Side-chain replacements in a minibinder for NADH-quinone oxidoreductase subunit C

A histidine projects from a helix beside the open edge of a β-sheet in NADH-quinone oxidoreductase subunit C from a Thermoplasmata archaeon. It marks the site addressed here by an 86-residue minibinder. All structures and binding effects below are model predictions, and experiments might show something different.

Target sequence: MAAEEWSGELARHLGDRMLSLIPFARTLGRVKFRPEAALEVFRTVHDDLGFDHLSMVGGIDWVDHREVLYTLWSDRRVAYLFLSADLVGSDPHIETASAVWPGANWHERETWELVGIRFDHHPDLRHLLTPDGYAFNPLLRAFKLHEPEELEVKTRHV

Starting binder: MRRYRAEIFEDDGDVYVKVSSYDDDEFEYTEIWTFDEFIEYVNELLDGDYSEEDRDLAIILLSVKFTYEDNPDFEGIIVLFLDDDN

The binder's fourth strand runs along target residues Ser55 to Asp61, joined to them by backbone hydrogen bonds, and ends near the histidine, His107. Its second helix lies across the target's sheet, while its first three strands face the region from Leu114 to Arg156. Each variant is compared with the parent, the best design up to that point. Replacements always refer to the binder.

The first variant combines p.Leu46Ile and p.Ile78Thr. Leu46, in the first helix, rests against target Phe24, and Ile78, in the fourth strand, against target Ile60. Computed binding goes down, and the binder can no longer be placed reliably. Isoleucine branches closer to the backbone than leucine, and threonine is smaller and more polar than isoleucine, so either nonpolar contact may suffer.

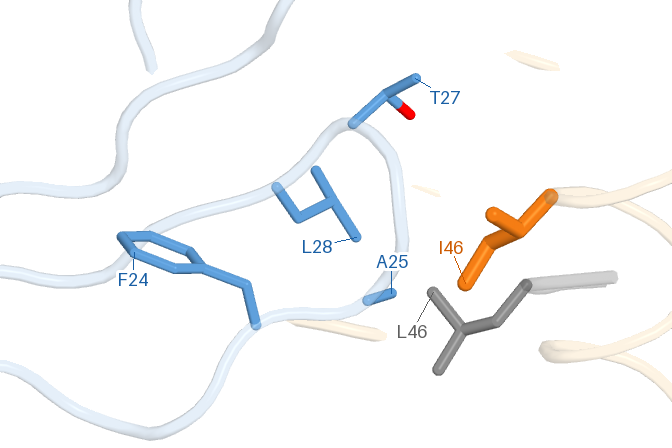
The site of p.Leu46Ile near target Phe24 and Leu28, with the old side chain gray, the new one orange and target residues blue. These views use one predicted model apiece and draw its polar contacts as dashes; the text follows the consensus of the predictions, so the two can differ.

Next come p.Phe27Tyr and p.Leu82Phe. Phe27, in a loop, grazes target Leu151, while Leu82, in the fourth strand, lies against target Met56. The modelled interface improves, and this variant becomes the parent. Tyr27 meets target Pro148, Phe82 keeps the Met56 contact, and binder Asp83 gains a hydrogen bond to target His107. Aromatic rings generally sit well against proline and methionine, so either replacement could contribute.

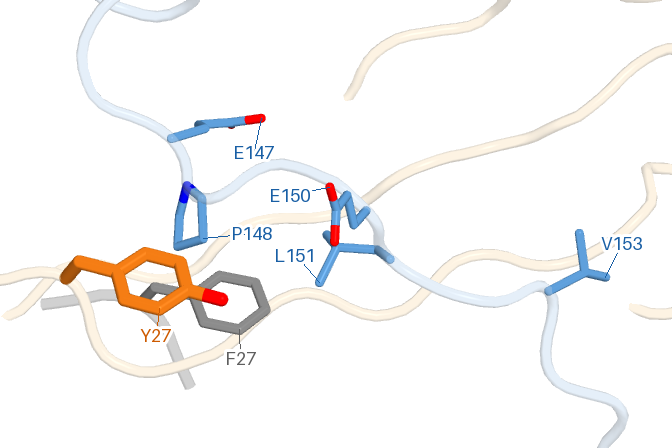
The site of p.Phe27Tyr, with target Glu147, Pro148 and Leu151.

The pair p.Arg3Leu and p.Ser20Pro alters the first two strands. Arg3 leans on target Leu114, and Ser20 hydrogen-bonds to target Glu147. The variant is predicted to bind more weakly, with no dependable binding geometry. Proline lacks both the serine hydroxyl and a backbone NH and could disrupt the strand, although losing the arginine may also matter.

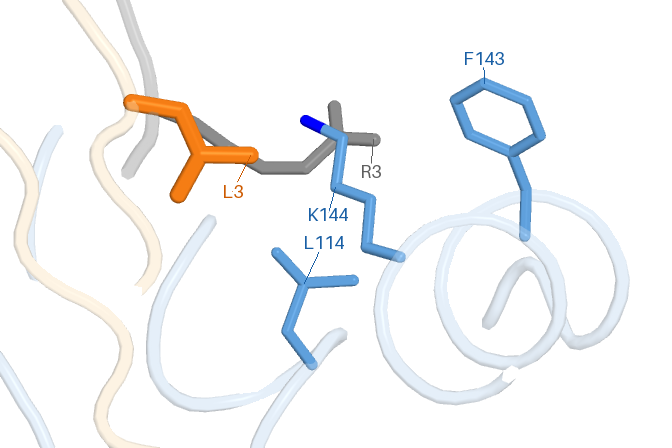
The site of p.Arg3Leu, with target Leu114, Phe143 and Lys144.

Replacements p.Ile77Arg and p.Asp83Ser flank the paired strand. Ile77 lightly contacts target Gly59, Ile60, Asp61 and Phe143, and Asp83 hydrogen-bonds to target His107 through both backbone and side chain. Computed binding goes down. Arg77 only skims Ile60 and Asp61, and Ser83 keeps just the backbone bond. The binder shifts, gaining some contacts but losing others with target Glu110, Lys154 and Arg156. A charge in place of a nonpolar group, or the missing aspartate, could explain the decline.

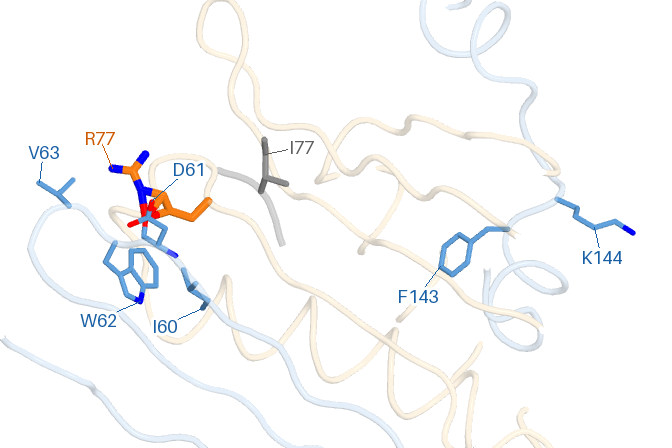
The site of p.Ile77Arg, with target Ile60, Asp61 and Phe143.

In the second helix, p.Ser63Thr adds a methyl group to a residue in marginal contact with target Met56, Leu69 and Phe82. Computed binding is essentially unchanged, and the parent stays. Thr63 still brushes Leu69 and Phe82, while binder Asp83 loses its backbone bond to His107. The methyl apparently fits without adding useful packing.

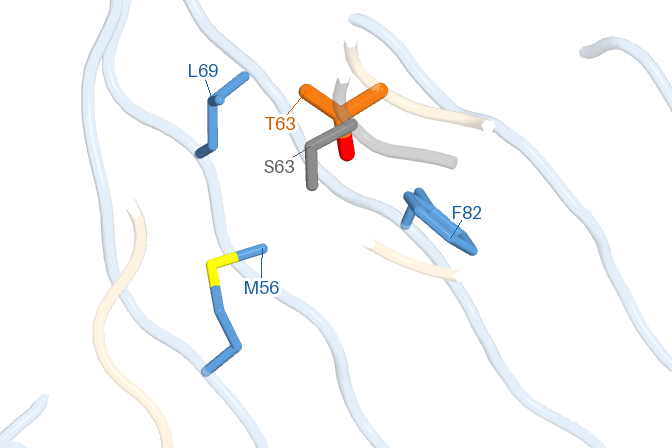
The site of p.Ser63Thr, with target Met56, Leu69 and Phe82.

Lys18, in the second strand, forms a salt bridge with target Glu147, and p.Lys18Val makes it short and uncharged. This replacement is predicted to impair binding severely, leaving the binder's position uncertain. Since nothing else changes, the loss belongs to position 18. Valine probably fails for want of lysine's reach, its charge, or both.

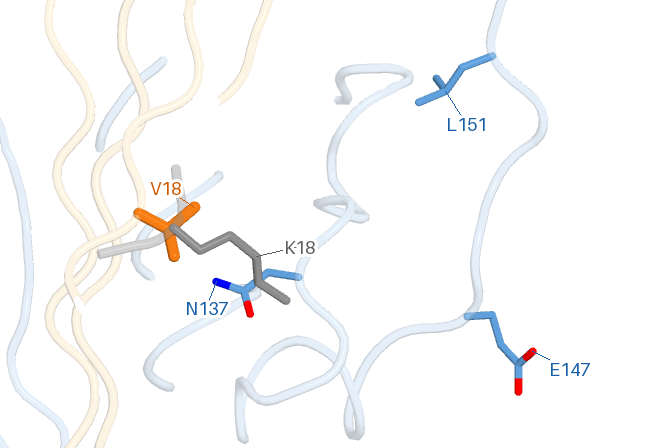
The site of p.Lys18Val, with target Asn137, Glu147 and Leu151.

The same strand carries p.Tyr16Phe and p.Ser20Val. Tyr16 has no consistent partner on the target, whereas Ser20 bonds to target Glu147. The modelled interface deteriorates, and no reliable arrangement emerges. Valine suits a strand but, like proline, lacks a hydroxyl. That shared loss suggests a role for the serine, though neither Ser20 replacement is tested alone.

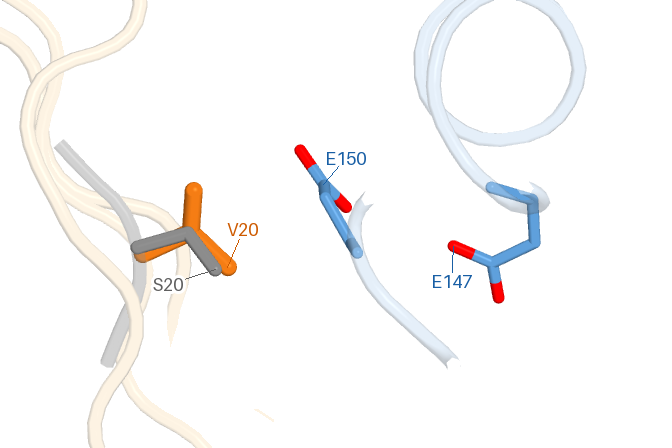
The site of p.Ser20Val, with target Glu147 and Glu150.

Replacement p.Asp47Glu lengthens an acidic residue of the first helix that makes no lasting target contact. Computed binding stays about level, so the parent is retained. Glu47 finds no steady partner either, consistent with an exposed position that accepts either acid.

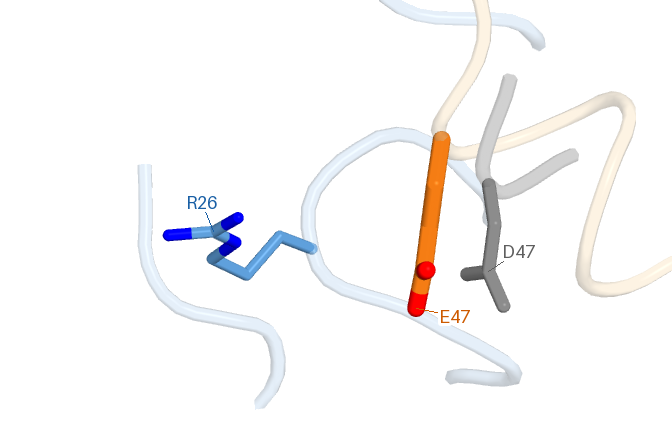
The site of p.Asp47Glu, with target Arg26.

In the first strand, p.Arg5Ile removes an arginine that forms a salt bridge with target Glu147 but also sits near the like charge of target Lys144. The variant is predicted to bind about as well as the parent and is not kept. Ile5 just reaches target Leu140. Elsewhere, target Arg156 trades a hydrogen bond from binder Tyr41 for a salt bridge with binder Glu31. Relief of repulsion may offset the lost attraction, so a salt bridge is best judged together with its neighbours.

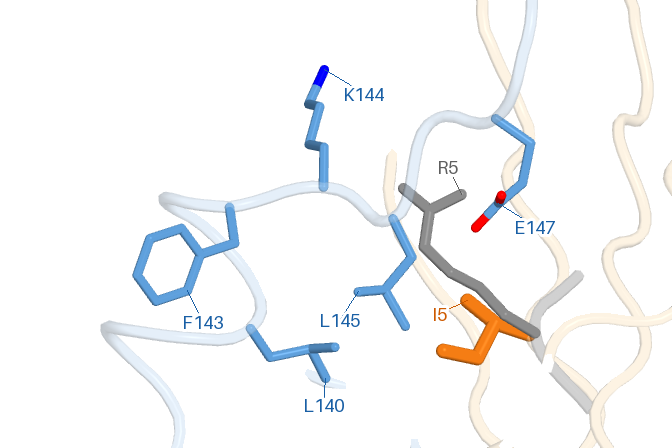
The site of p.Arg5Ile, with target Leu140, Lys144 and Glu147.

Phe74, in the loop before the fourth strand, nestles against target Ile60 and Trp62. With p.Phe74Met, computed binding goes down and the complex becomes poorly defined. Methionine is also hydrophobic, so the likely difference is shape: a flexible chain substitutes poorly for a flat, rigid ring beside tryptophan.

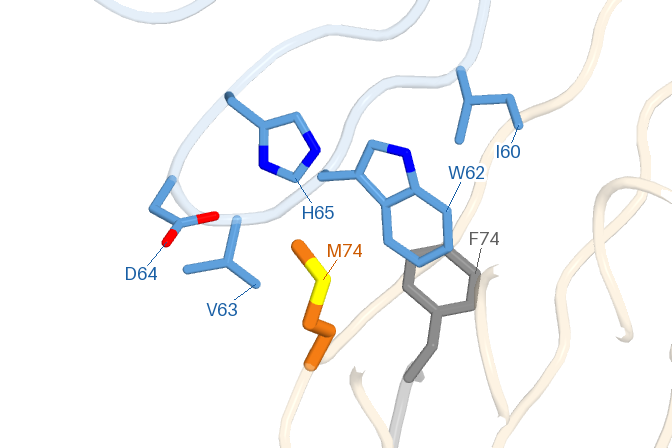
The site of p.Phe74Met, with target Ile60 and Trp62.

Another variant joins p.Tyr22Lys with p.Phe81Glu. Tyr22, in a loop, hydrogen-bonds to target Glu147. Phe81 pairs its backbone with target Val57 and sets its ring against target His107, Glu110, Thr111 and Leu114. The variant is predicted to bind far more weakly and has no trustworthy placement. Glutamate would strip away that packing and bring a negative charge near Glu110, though the lysine may share the responsibility.

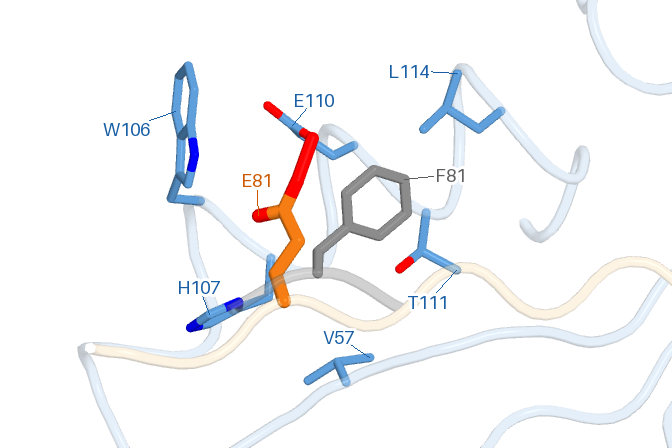
The site of p.Phe81Glu, with target His107, Glu110, Thr111 and Leu114.

Replacements p.Phe9Trp and p.Tyr22Phe each exchange one aromatic residue for another. Phe9, in the first strand, has no regular target contact, and Tyr22 offers its hydroxyl to target Glu147. Computed binding goes up sharply, and both replacements enter the parent. Trp9 still has no steady partner, but Phe22 now lies against target Leu114. The binder shifts, giving up contacts with target Arg156 and the Asp83 side-chain bond to His107. In exchange, binder Met1 meets His107, Val79 meets target Gly59, and Asp83 pairs its backbone with target Ser55. Removing the hydroxyl plausibly frees the ring for a nonpolar surface and seats the fourth strand better, but an indirect effect of Trp9 cannot be excluded.

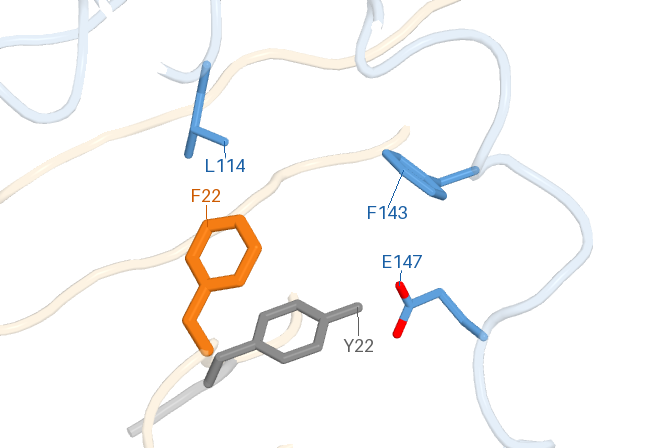
The site of p.Tyr22Phe, with target Leu114, Phe143 and Glu147.

On this parent, p.Lys18Leu accompanies p.Phe81Tyr. Lys18 now only grazes target Glu150, while Phe81 still lies against target His107, Glu110, Thr111 and Leu114. The modelled interface deteriorates greatly, and the binder's placement is unresolved. The added hydroxyl might crowd the target helix. However, replacing Lys18 alone is costly in the earlier parent, so this result cannot establish that tyrosine is unsuitable.

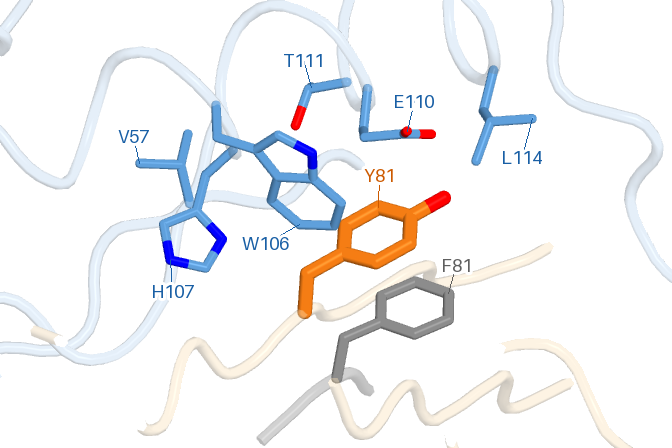
The site of p.Phe81Tyr, with target Val57, His107, Glu110 and Leu114.

Replacement p.Ile32Glu puts a charge in the third strand, where Ile32 loosely contacts target Lys154, Thr155 and Arg156. Computed binding goes down steeply. Glu32 makes faint contacts with target His146, Val153 and Lys154, and binder Val79 loses its packing against Gly59. These small changes hardly explain so large an effect. Isoleucine may instead be supporting the binder's own sheet.

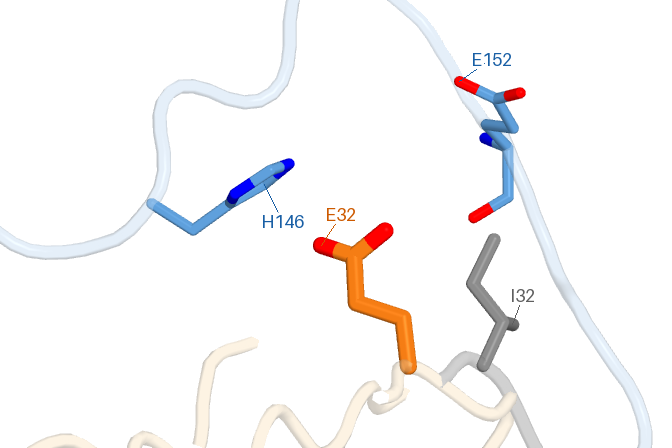
The site of p.Ile32Glu near target His146 and Glu152, with the old binder superimposed on the new pose.

The next pair is p.Glu7Gln and p.Phe81Ala. Glu7, in the first strand, lies at the fringe of target Lys144, and Phe81 covers the helix bearing target His107 and Leu114. Together they are predicted to impair binding greatly, and no well-defined complex results. Alanine can still form backbone bonds but would leave the ring's space empty. That is the likelier cause, although the glutamine is not tested separately.

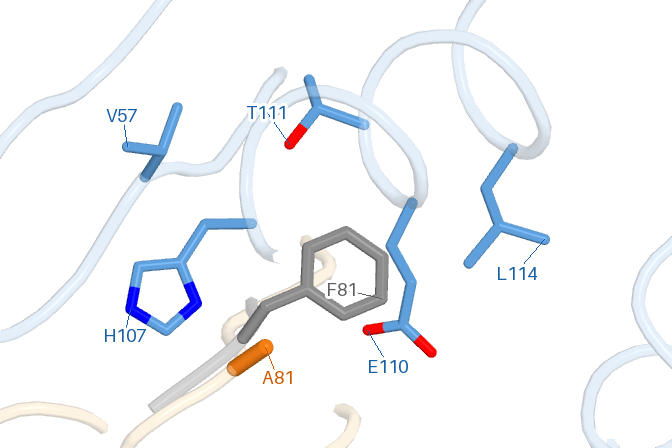
The site of p.Phe81Ala, with target Val57, His107, Thr111 and Leu114.

Replacements p.Lys18Val and p.Phe74Met now appear together, altering the light contact of Lys18 with target Glu150 and the packing of Phe74 against target Ile60 and Trp62. The variant is predicted to bind much more weakly, again without a reliable position. This agrees with their separate effects and suggests that the newer parent cannot compensate for both.

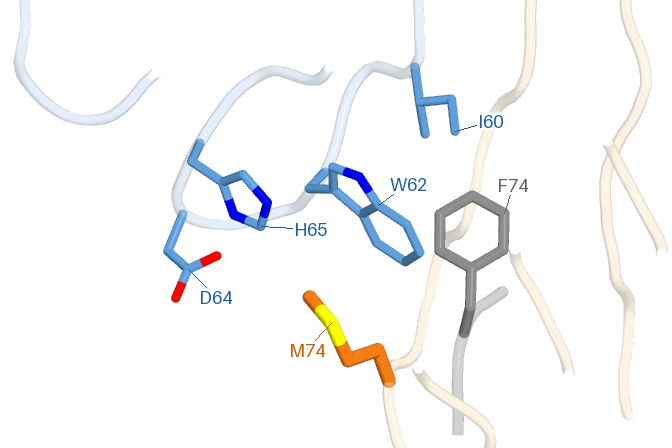
The site of p.Phe74Met, with target Ile60, Trp62 and Asp64.

A further variant carries p.Leu62His and p.Asp83Glu. Leu62, in the second helix, presses against target Phe82. Asp83 rests on target His107 and makes backbone bonds to it and to target Ser55. The modelled interface deteriorates markedly. His62 contacts target Leu28 and Phe82, and Glu83 keeps the backbone bonds but not the packing. The binder shifts, losing the contacts of Phe22 with Leu114 and Val79 with Gly59. A polar ring on a hydrophobic patch, or a longer acid beside His107, may push it out of position.

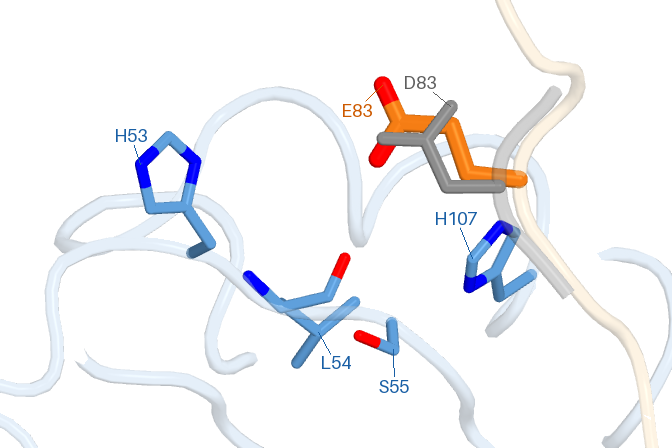
The site of p.Asp83Glu, with target Leu54, Ser55 and His107.

Replacement p.Glu7Asp shortens the acid that marginally contacts target Lys144 while preserving its charge. It is predicted to improve binding and is carried forward. Asp7 has no steady target contact, but on the other side of the interface binder Val42 and Lys65 now meet target Phe24, and binder Phe66 meets target Ile22. The benefit seems indirect, and the local contacts do not explain it.

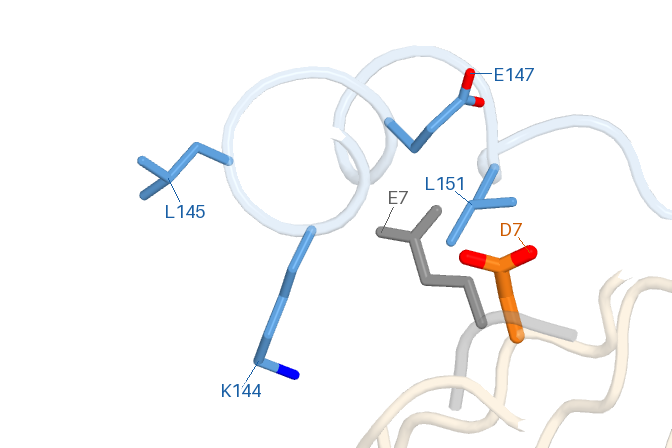
The site of p.Glu7Asp, with target Lys144, Glu147 and Leu151.

This variant is the best overall. It carries p.Glu7Asp, p.Phe9Trp, p.Tyr22Phe, p.Phe27Tyr and p.Leu82Phe, has a confidently modelled interface, and is predicted to bind far more tightly than the starting design.

Final binder: MRRYRADIWEDDGDVYVKVSSFDDDEYEYTEIWTFDEFIEYVNELLDGDYSEEDRDLAIILLSVKFTYEDNPDFEGIIVLFFDDDN

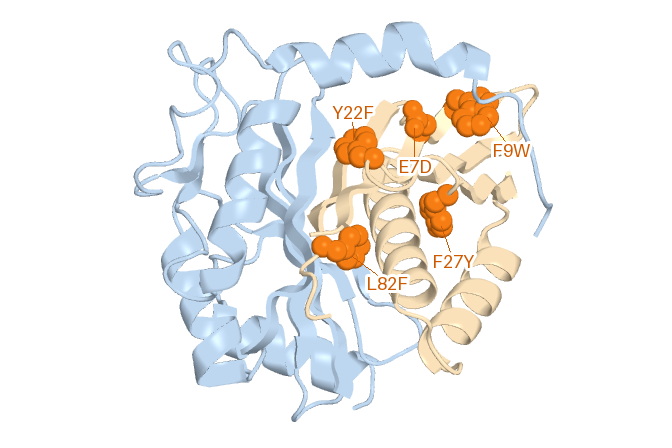
The final complex, with the target pale blue, the binder pale orange and side chains that differ from the start as orange spheres.

For this target, the predictions favor a strand that pairs with target Ser55, Val57 and Gly59, with hydrophobic side chains on both faces. Binder Phe81 covers target His107, Glu110, Thr111 and Leu114, while binder Leu80 and Phe82 cover target Met56. Aspartate at binder position 83 finishes the strand beside His107. The evidence for Phe81, Phe82 and Asp83 comes only from paired replacements.

Around that strand, the predictions favor phenylalanine at binder position 74 against target Ile60 and Trp62, and at position 22 against target Leu114 and Phe143. Binder Ile59, Leu62 and Phe66 supply a nonpolar helical face for the patch around target Phe24, Tyr80 and Phe82, and binder Asp70 pairs with target Arg30 and Lys32. Lys18 and Ile32 are worth keeping despite their modest final contacts, as is probably Ser20, and aspartate is preferred to glutamate at position 7. Binder positions 5, 47 and 63 tolerate the replacements tried. The predictions argue against shrinking or charging the aromatic anchors, making the hydrophobic contacts more polar, and replacing Lys18 with an aliphatic residue.